The target is an alpha/beta fold hydrolase from Enterobacterales.

Target sequence: MNSFYSHLAGATVRWFDFQGQGDPIVFIHGLGCASSYDYLPVVSNPILNGRRALLIDLPGYGYSDKPLQFGYRIADQAAVVVEWLNKLQVSRCILYGHSMGGSVAIEAAQRLGKRVEALIVAEPTGQA

Starting nanobody, numbered sequentially along the chain: EVQLVESGGGLVQAGGSLRLSCVASGIAASEIDGAWYRQPPGNERDWVATITGEYPLYADSVKGRFTVSRDNAKNTLYLQMNSLEPEDTATYYCWDDDRRIWGQGTLVTVSS

Predicted starting complex, target first:
Amino acid sequence: MNSFYSHLAGATVRWFDFQGQGDPIVFIHGLGCASSYDYLPVVSNPILNGRRALLIDLPGYGYSDKPLQFGYRIADQAAVVVEWLNKLQVSRCILYGHSMGGSVAIEAAQRLGKRVEALIVAEPTGQA
Amino acid sequence: EVQLVESGGGLVQAGGSLRLSCVASGIAASEIDGAWYRQPPGNERDWVATITGEYPLYADSVKGRFTVSRDNAKNTLYLQMNSLEPEDTATYYCWDDDRRIWGQGTLVTVSS
């Protein structure tokens, strides 16, 4: 289990790297969830087809810190995702977001632009 | 010993521009996950911008006005500040995430 310090969140963020080939698929969990809780189904999914998988526990969730001064808006979380992918030097990726994580992924994709090869949103629960 | 030394601060009128420098020694600038912070008078340090490899990132309050960059030949990180506002008045610090070290700071004063 990996970590990075987020300047935006003022906190340590935890993340997982399942080695594979090619540009990574990036998984962003939904509200009340964490990638750390359910990552076995993610890494077992045949859609990965040997592709690298990156899983984040957003600030306030799972093994990540829960800072009091962080705003927790969709835009704040998306900014942390971008900060994280910059730290990893990810130049191209597929973003996958479930529920609230879908809203985060949409916002992150707008910021990342051409670095997002494809955007997949599952079971969105509404606007932030 | 790894050191970061900021320079380029000063007094500037609102709407003006200023470029801050952070010279690294004891480490190559290419190996720095560098960040700029600022501390307004009487306040805590706030994050301003980060450059990690080739990827800059900015706080919303400075986006579009500030540019962070790196010159590896000069072992230097830069913060170009345009369209300065009085709210930008602060001591600006260079920070290395991996080694958790601060520079001494350089004061920027923006007059109205």
């Amino acid at each position: 289990m990996n970590s990075f310090y987020s300047h935006l969140a003022g906190a340590t963020v935890r993340w997982f790297d399942f080695q594979g080939q090619g540009d990574p698929i990036v998984f962003i969990h939904g509200l009340g969830c964490a990638s750390s809780y359910d990552y076995l189904p993610v890494v077992s999914n045949p859609i990965l087809n040997g592709r690298r998988a990156l899983l984040i526990d957003l600030p306030g969730y799972g093994y990540s810190d829960k800072p009091l001064q962080f705003g927790y808006r969709i835009a704040d979380q998306a900014a942390v995702v971008v900060e994280w992918l910059n730290k990893l030097q990810v130049s191209r990726c597929i973003l996958y977001g479930h529920s609230m994580g879908g809203s985060v992924a949409i916002e992150a994709a707008q910021r990342l632009g051409k670095r997002v090869e494809a955007l997949i949103v599952a079971e969105p629960t509404g606007q932030a | 010993e790894v050191q970061l030394v900021e320079s380029g601060g000063g007094l500037v009128q609102a709407g003006g521009s200023l470029r801050l420098s952070c010279v690294a020694s004891g480490i190559a600038a290419s190996e720095i996950d560098g960040a700029w912070y600022r501390q307004p008078p009487g306040n805590e340090r706030d994050w301003v911008a980060t450059i990690t490899g080739e990827y800059p990132l900015y706080a919303d309050s400075v986006k579009g006005r500030f540019t962070v960059s790196r010159d590896n030949a000069k072992n230097t990180l830069y913060l170009q500040m345009n369209s300065l506002e009085p709210e930008d008045t602060a001591t600006y610090y260079c920070w290395d995430d991996d080694r958790r070290i601060w520079g001494q700071g350089t004061l920027v004063t923006v007059s109205s």

Every structure and outcome here is a computer prediction, and none is a laboratory measurement.

## Design 1

We begin with Leu57Lys+Asp98Glu in the nanobody. Leu57, in CDR2, rests against the target's Leu8 and Glu83, while Asp98, in CDR3, forms a salt bridge with its Lys87. Predicted affinity falls, so the starting design remains the parent, our best so far. No reliable binding mode emerges. Lysine may fit a partly hydrophobic spot poorly, or the longer glutamate may misplace its charge.

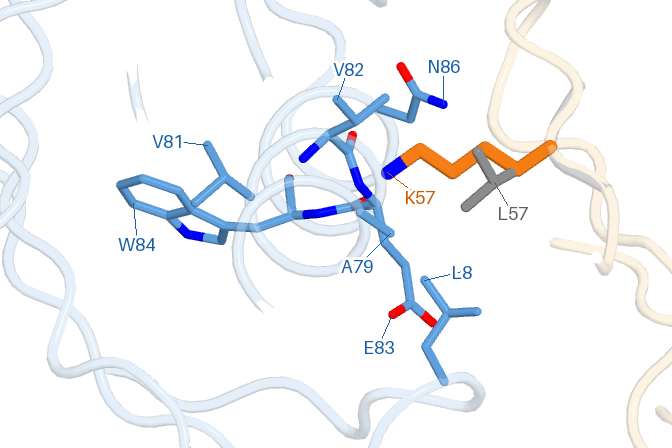
Leu57Lys on the parent's pose near target Leu8 and Glu83, with the old side chain gray, the new one orange and target residues blue. Throughout, dashed lines are the polar contacts of just the one model drawn; a bond that most other predictions lack is treated as absent in the text.

## Design 2

Next is Thr52Ser, in CDR2. The threonine touches target Asn86 and Lys87 and makes a backbone hydrogen bond to Gln89. The mutation is predicted to improve binding, and this becomes the parent. Serine keeps only the Asn86 contact, so the contacts don't explain the gain. Perhaps losing a methyl group lets the loop settle more comfortably.

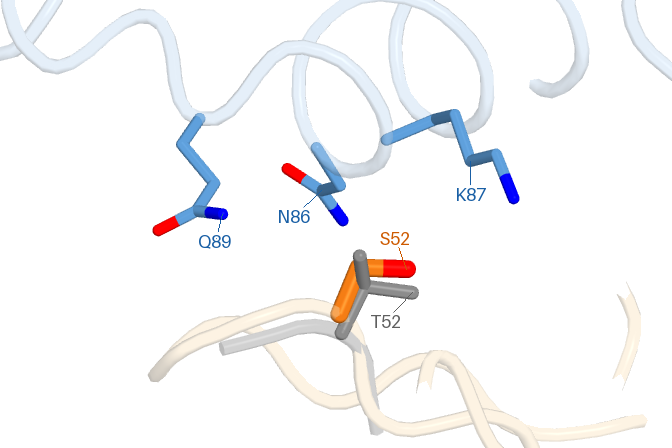
Thr52Ser beside target Asn86, Lys87 and Gln89.

## Design 3

Now take Gly53Tyr+Asp97Met. Gly53, in CDR2, only grazes target Gln89, and Asp97, in CDR3, hydrogen-bonds to target His7. Predicted affinity falls sharply, and the placement becomes uncertain. Methionine cannot reproduce aspartate's hydrogen bonding, and a ring replacing glycine could crowd the loop. Either might be responsible.

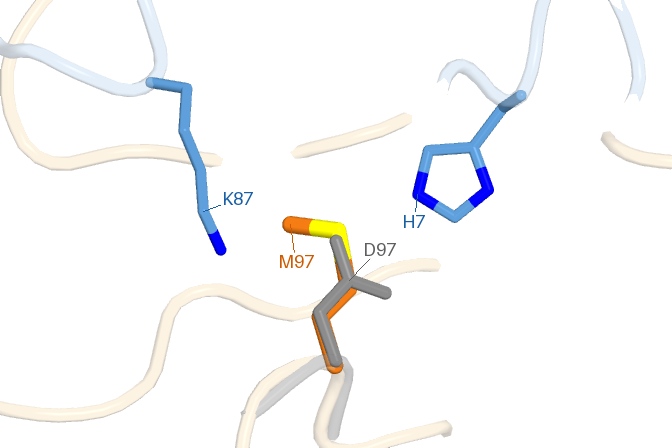
Asp97Met on the parent's pose, with target His7 and Lys87.

## Design 4

Leu57Tyr+Asp97Gln+Asp98Asn changes the leucine lying on target Leu8 and Glu83, along with the aspartates that engage target His7 and Lys87. Together they are predicted to impair binding severely, leaving no dependable pose. The amides remove two negative charges and the salt bridge, a plausible cause, though tyrosine's bulk could also matter.

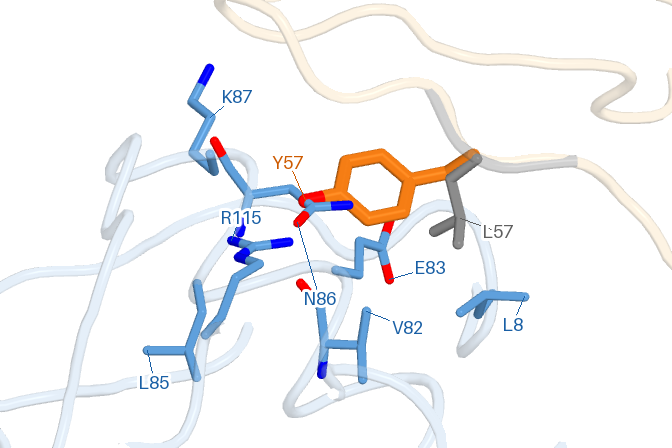
Leu57Tyr on the parent's pose, near target Leu8, Val82 and Glu83.

## Design 5

In Tyr55Ile+Asp98Gly, we replace a CDR2 ring that lies against target Asn86, Gln89 and Arg115, and the aspartate paired with target Lys87. The result is a large fall in predicted affinity, with no convincing arrangement of the chains. Presumably isoleucine covers less surface, while glycine offers the lysine no charge.

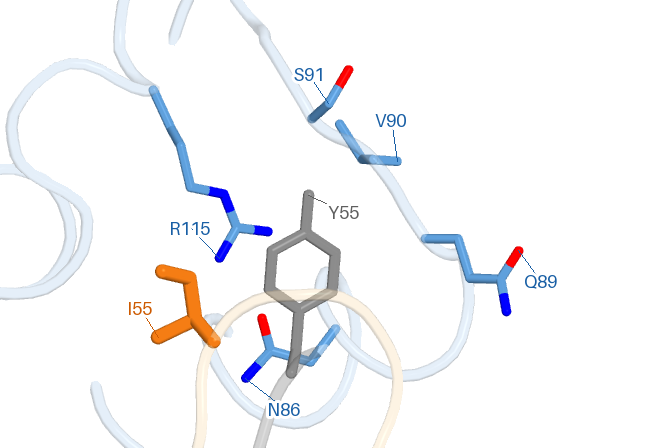
Tyr55Ile with target Asn86, Gln89 and Arg115.

## Design 6

Tyr55Arg changes that ring alone, at its site against target Asn86, Gln89 and Arg115. This is predicted to impair binding badly, and the nanobody finds no clear docking position. A flexible, positive side chain probably suffers beside the target's own arginine.

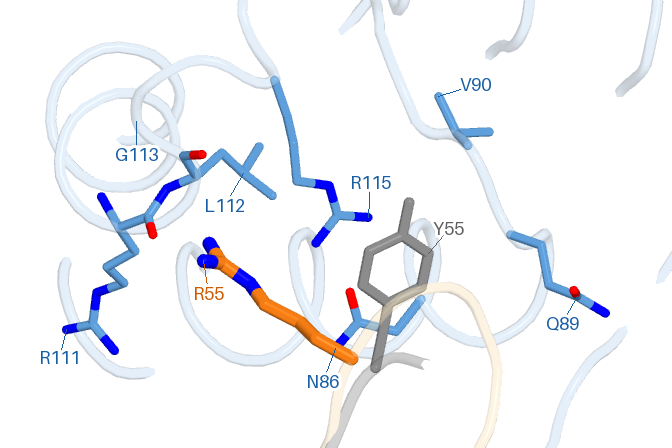
Tyr55Arg on the parent's pose, near target Asn86, Gln89 and Arg115.

## Design 7

Tyr55Trp+Trp95His pairs another change at that site with one in CDR3, where Trp95 just brushes target His7. Predicted affinity rises, and we carry both mutations forward. Trp55 keeps the tyrosine's partners and adds target Val90 and Ser91, while His95 makes no lasting contact. The broader ring is the likelier source of the gain, although this pair doesn't isolate it.

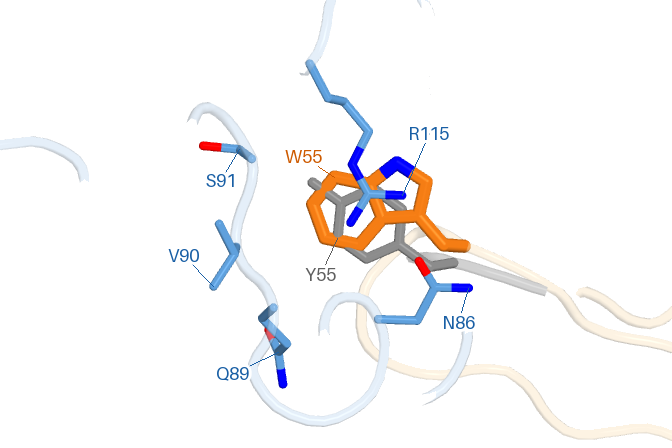
Tyr55Trp against target Asn86, Gln89, Val90, Ser91 and Arg115.

## Design 8

With Asp97Tyr+Asp98His, we alter the hydrogen bond to target His7 and the salt bridge to target Lys87. Predicted affinity falls steeply, and no pose can be trusted. Two rings in place of two small acids may both crowd the site and weaken its attraction to the lysine.

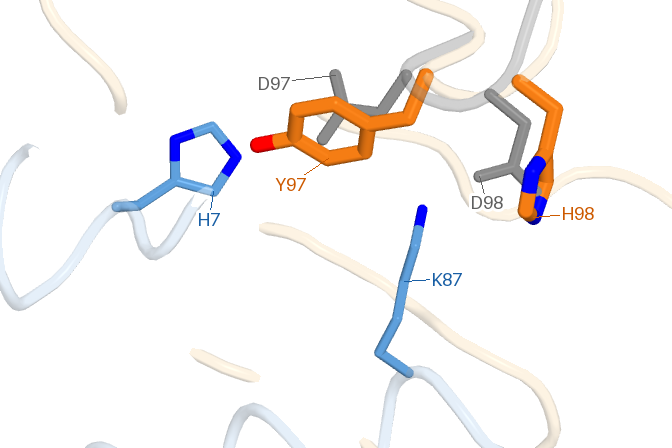
Asp97Tyr+Asp98His on the parent's pose, with target His7 and Lys87.

## Design 9

Asp33Arg takes us to CDR1, where the aspartate lies against target Lys87 and forms a second salt bridge to it. The mutation is predicted to impair binding greatly. Arginine still touches the lysine, but now two positive charges sit together, so attraction has probably become repulsion.

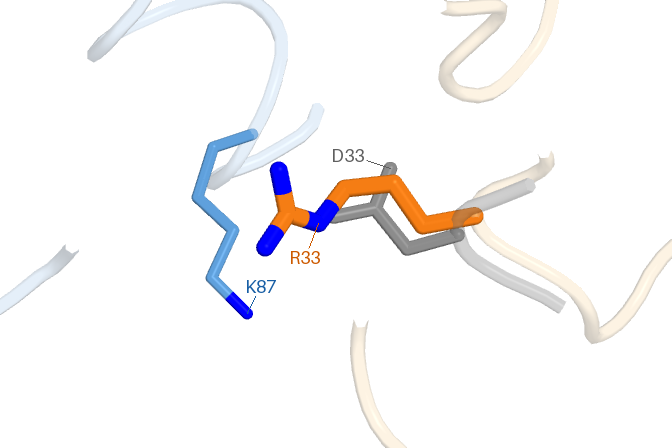
Asp33Arg beside target Lys87.

## Design 10

Ser52Thr+Trp55Tyr restores two starting residues. Ser52 touches target Asn86, and Trp55 spans target Asn86, Gln89, Val90, Ser91 and Arg115. Predicted affinity falls. Thr52 contacts target Lys87 instead, and Tyr55 loses Val90 and Ser91. This fits a preference for serine and the larger ring, without separating their contributions.

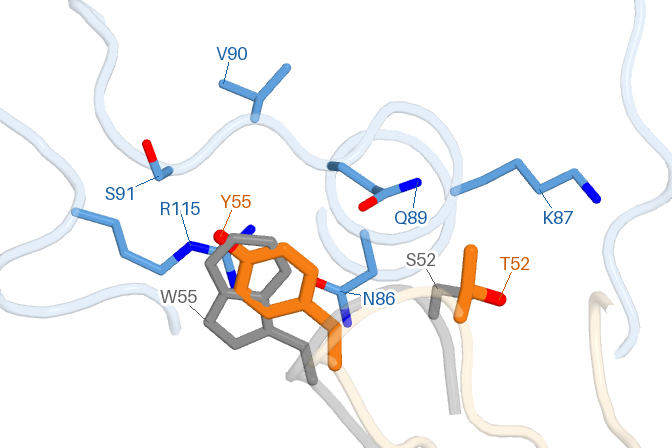
Ser52Thr+Trp55Tyr with target Asn86, Lys87, Gln89, Val90, Ser91 and Arg115.

## Design 11

Consider Asp33Asn+Ser52Thr, which changes an acid paired with target Lys87 and the serine on target Asn86. The pair is predicted to impair binding. Asn33 hardly reaches the lysine, while Thr52 touches target Asn86, Lys87 and Gln89. The lost salt bridge may contribute, but so may threonine, which already trailed serine in design 2.

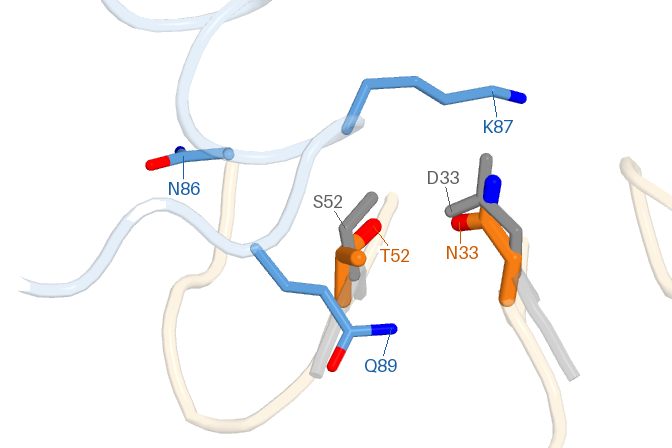
Asp33Asn+Ser52Thr near target Asn86, Lys87 and Gln89.

## Design 12

Arg100Lys changes a CDR3 residue with no persistent target contact. Predicted affinity is essentially unchanged, and we keep the parent. Lysine also stays clear of the target and preserves the charge, so the interface presumably notices little.

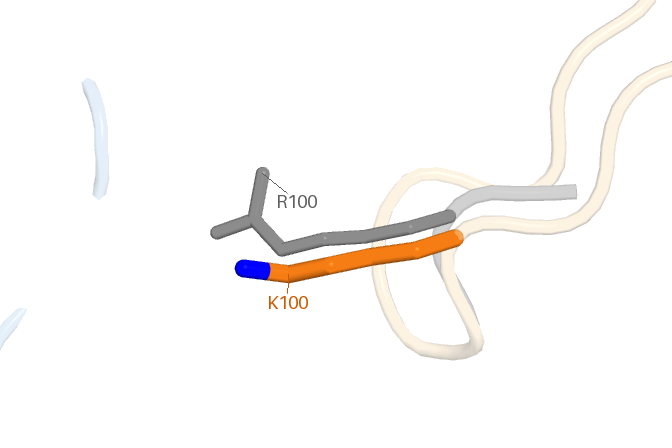
Arg100Lys, with no target residue close enough to draw.

## Design 13

Next comes Thr50Ile+Trp55Phe+Asp97Ser. Thr50, in CDR2, skims target His7, Trp55 covers the patch from target Asn86 to Arg115, and Asp97 hydrogen-bonds to His7. Predicted affinity holds about level, so the parent stays.

Phe55 gives up target Val90, but Ile50 presses on His7, and Ser97 keeps the hydrogen bond while touching target Tyr5. The nanobody's Ala35 also meets His7, and its Ser52 gains a backbone hydrogen bond to target Gln89. Gains and losses may cancel. In this combination, at least, position 97 needs no charge.

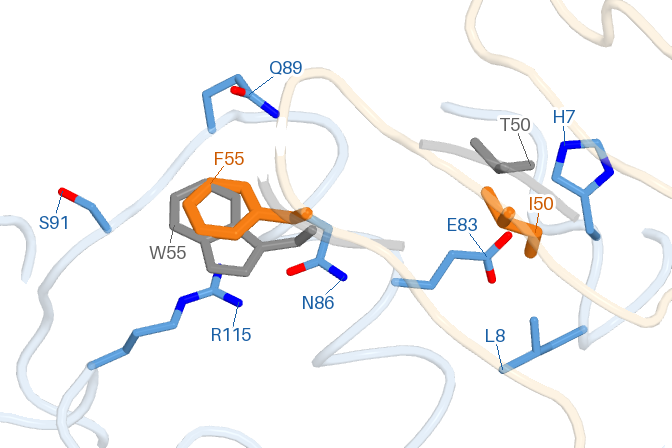
Thr50Ile+Trp55Phe with target His7, Asn86, Gln89, Ser91 and Arg115.

## Design 14

Thr50Val+Ser52Asp+Leu57Arg changes three CDR2 residues: the first lightly touches target His7, the second meets Asn86, and the third lies on Leu8 and Glu83. Predicted affinity falls a long way, without a credible pose. Since isoleucine was accommodated at 50, the two new charges seem likelier culprits than valine.

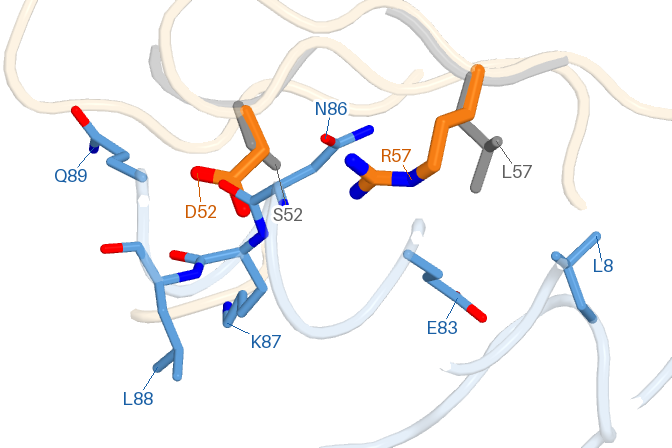
Ser52Asp+Leu57Arg on the parent's pose, near target Leu8, Glu83 and Asn86.

## Design 15

Asp33Ser changes only the CDR1 partner in a salt bridge with target Lys87. It is predicted to impair binding. Serine still hydrogen-bonds to the lysine, which suggests that a neutral polar contact cannot fully replace the negative charge.

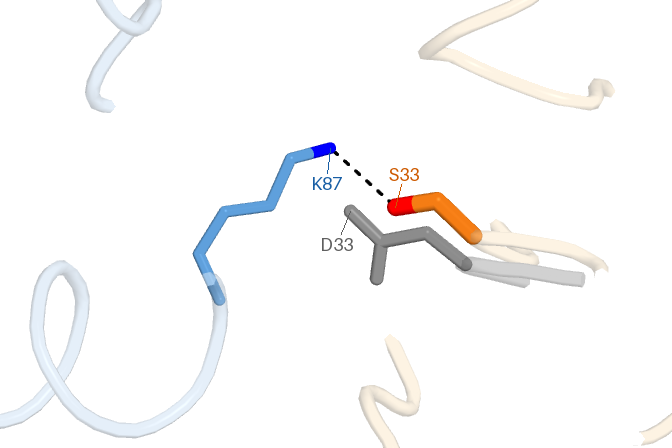
Asp33Ser beside target Lys87.

## Design 16

Glu31Pro+His95Trp+Arg100Lys changes one CDR1 and two CDR3 residues, none in regular contact with the target. Predicted affinity rises, giving us a new parent with all three.

Pro31 and Lys100 stay off the target, and Trp95 only brushes His7. Elsewhere, the nanobody's Ala35 and Thr50 settle against His7, its Ser52 makes the backbone hydrogen bond to target Gln89, and its Asp33 eases away from target Lys87. The effect looks indirect, perhaps through loop shape. Arg100Lys alone made little difference, which points toward the other two mutations.

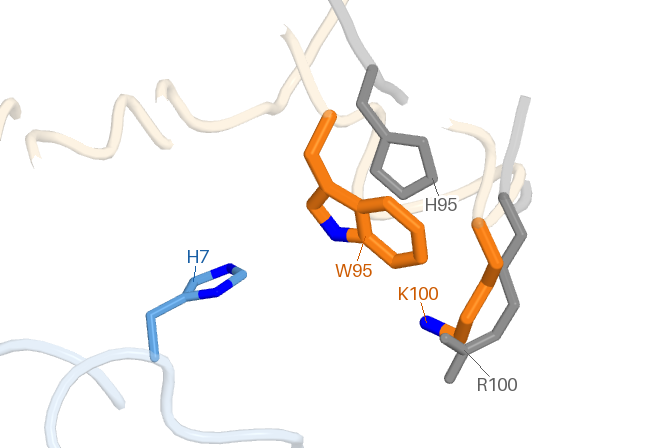
His95Trp+Arg100Lys, with target His7.

## Design 17

In Asp33Trp+Leu57Tyr+Asp98Gln, the old Asp33 now just grazes target Lys87, Leu57 touches target Glu83, and Asp98 holds the salt bridge to Lys87. The combination is predicted to impair binding heavily, and the pose is unresolved. Removing both acids near the lysine while adding two bulky rings probably spoils charge and fit alike.

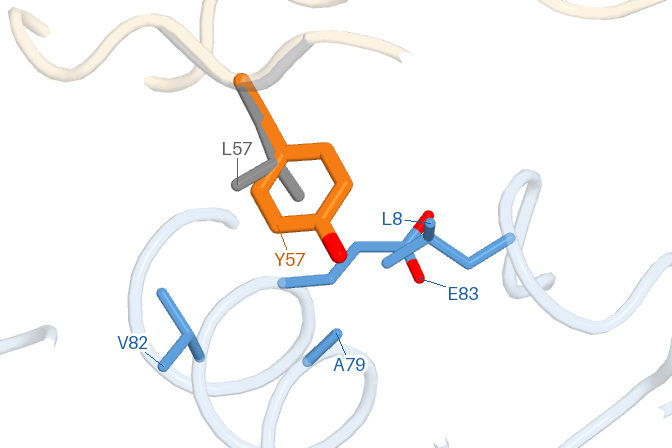
Leu57Tyr on the parent's pose, near target Leu8, Ala79, Val82 and Glu83.

## Design 18

Asp97Tyr, on its own, replaces a residue that both touches and hydrogen-bonds to target His7. Predicted affinity falls drastically, with no well-defined complex. Because serine was accommodated here, size or hydrogen-bond geometry seems a better explanation than lost charge.

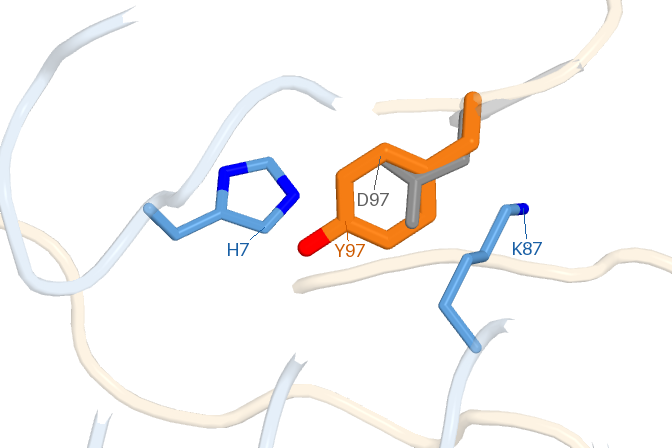
Asp97Tyr on the parent's pose, with target His7 and Lys87.

## What the predictions favor

The best overall is design 16, carrying Glu31Pro+Thr52Ser+Tyr55Trp+Arg100Lys relative to the start. Its predicted binding is much stronger than the starting nanobody's, though its modelled interface is only moderately certain.

Final sequence: EVQLVESGGGLVQAGGSLRLSCVASGIAASPIDGAWYRQPPGNERDWVATISGEWPLYADSVKGRFTVSRDNAKNTLYLQMNSLEPEDTATYYCWDDDRKIWGQGTLVTVSS

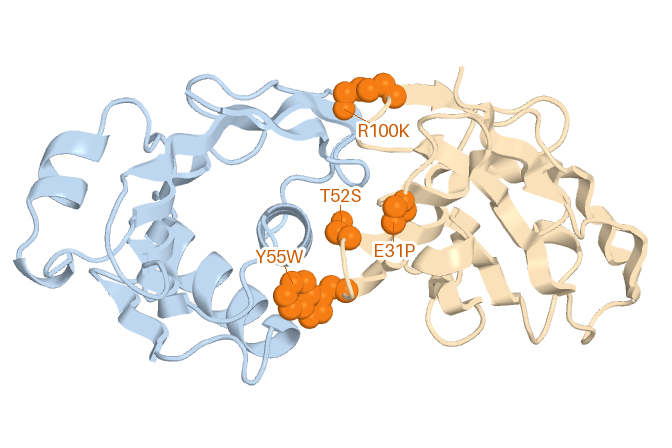
The final complex, with the target pale blue, the nanobody pale orange and side chains differing from the start as orange spheres.

Around the target's loop residue His7, the predictions favor a close-fitting cradle: the nanobody's Ala35, Thr50 and framework Trp47, with hydrogen bonds from framework Tyr37 and a small polar residue at 97. Aspartate suits that position, and serine is tolerated in one combination.

Facing the target's helical Lys87, they favor negative charge. Asp98 supplies the final salt bridge, and every design replacing it fares worse, though it is never changed alone. Aspartate also beats serine and arginine at nanobody position 33, even if that contact fades in the final model.

Along target Asn86, Gln89, Val90, Ser91 and Arg115, they favor a small serine at nanobody position 52 and a broad aromatic ring at 55, with tryptophan reaching furthest. Leucine is the safest choice at 57, beside target Glu83, although its replacements all come with other mutations. The clearest things to avoid in the nanobody are positive charge at 33 or 55 and a bulky ring at 97.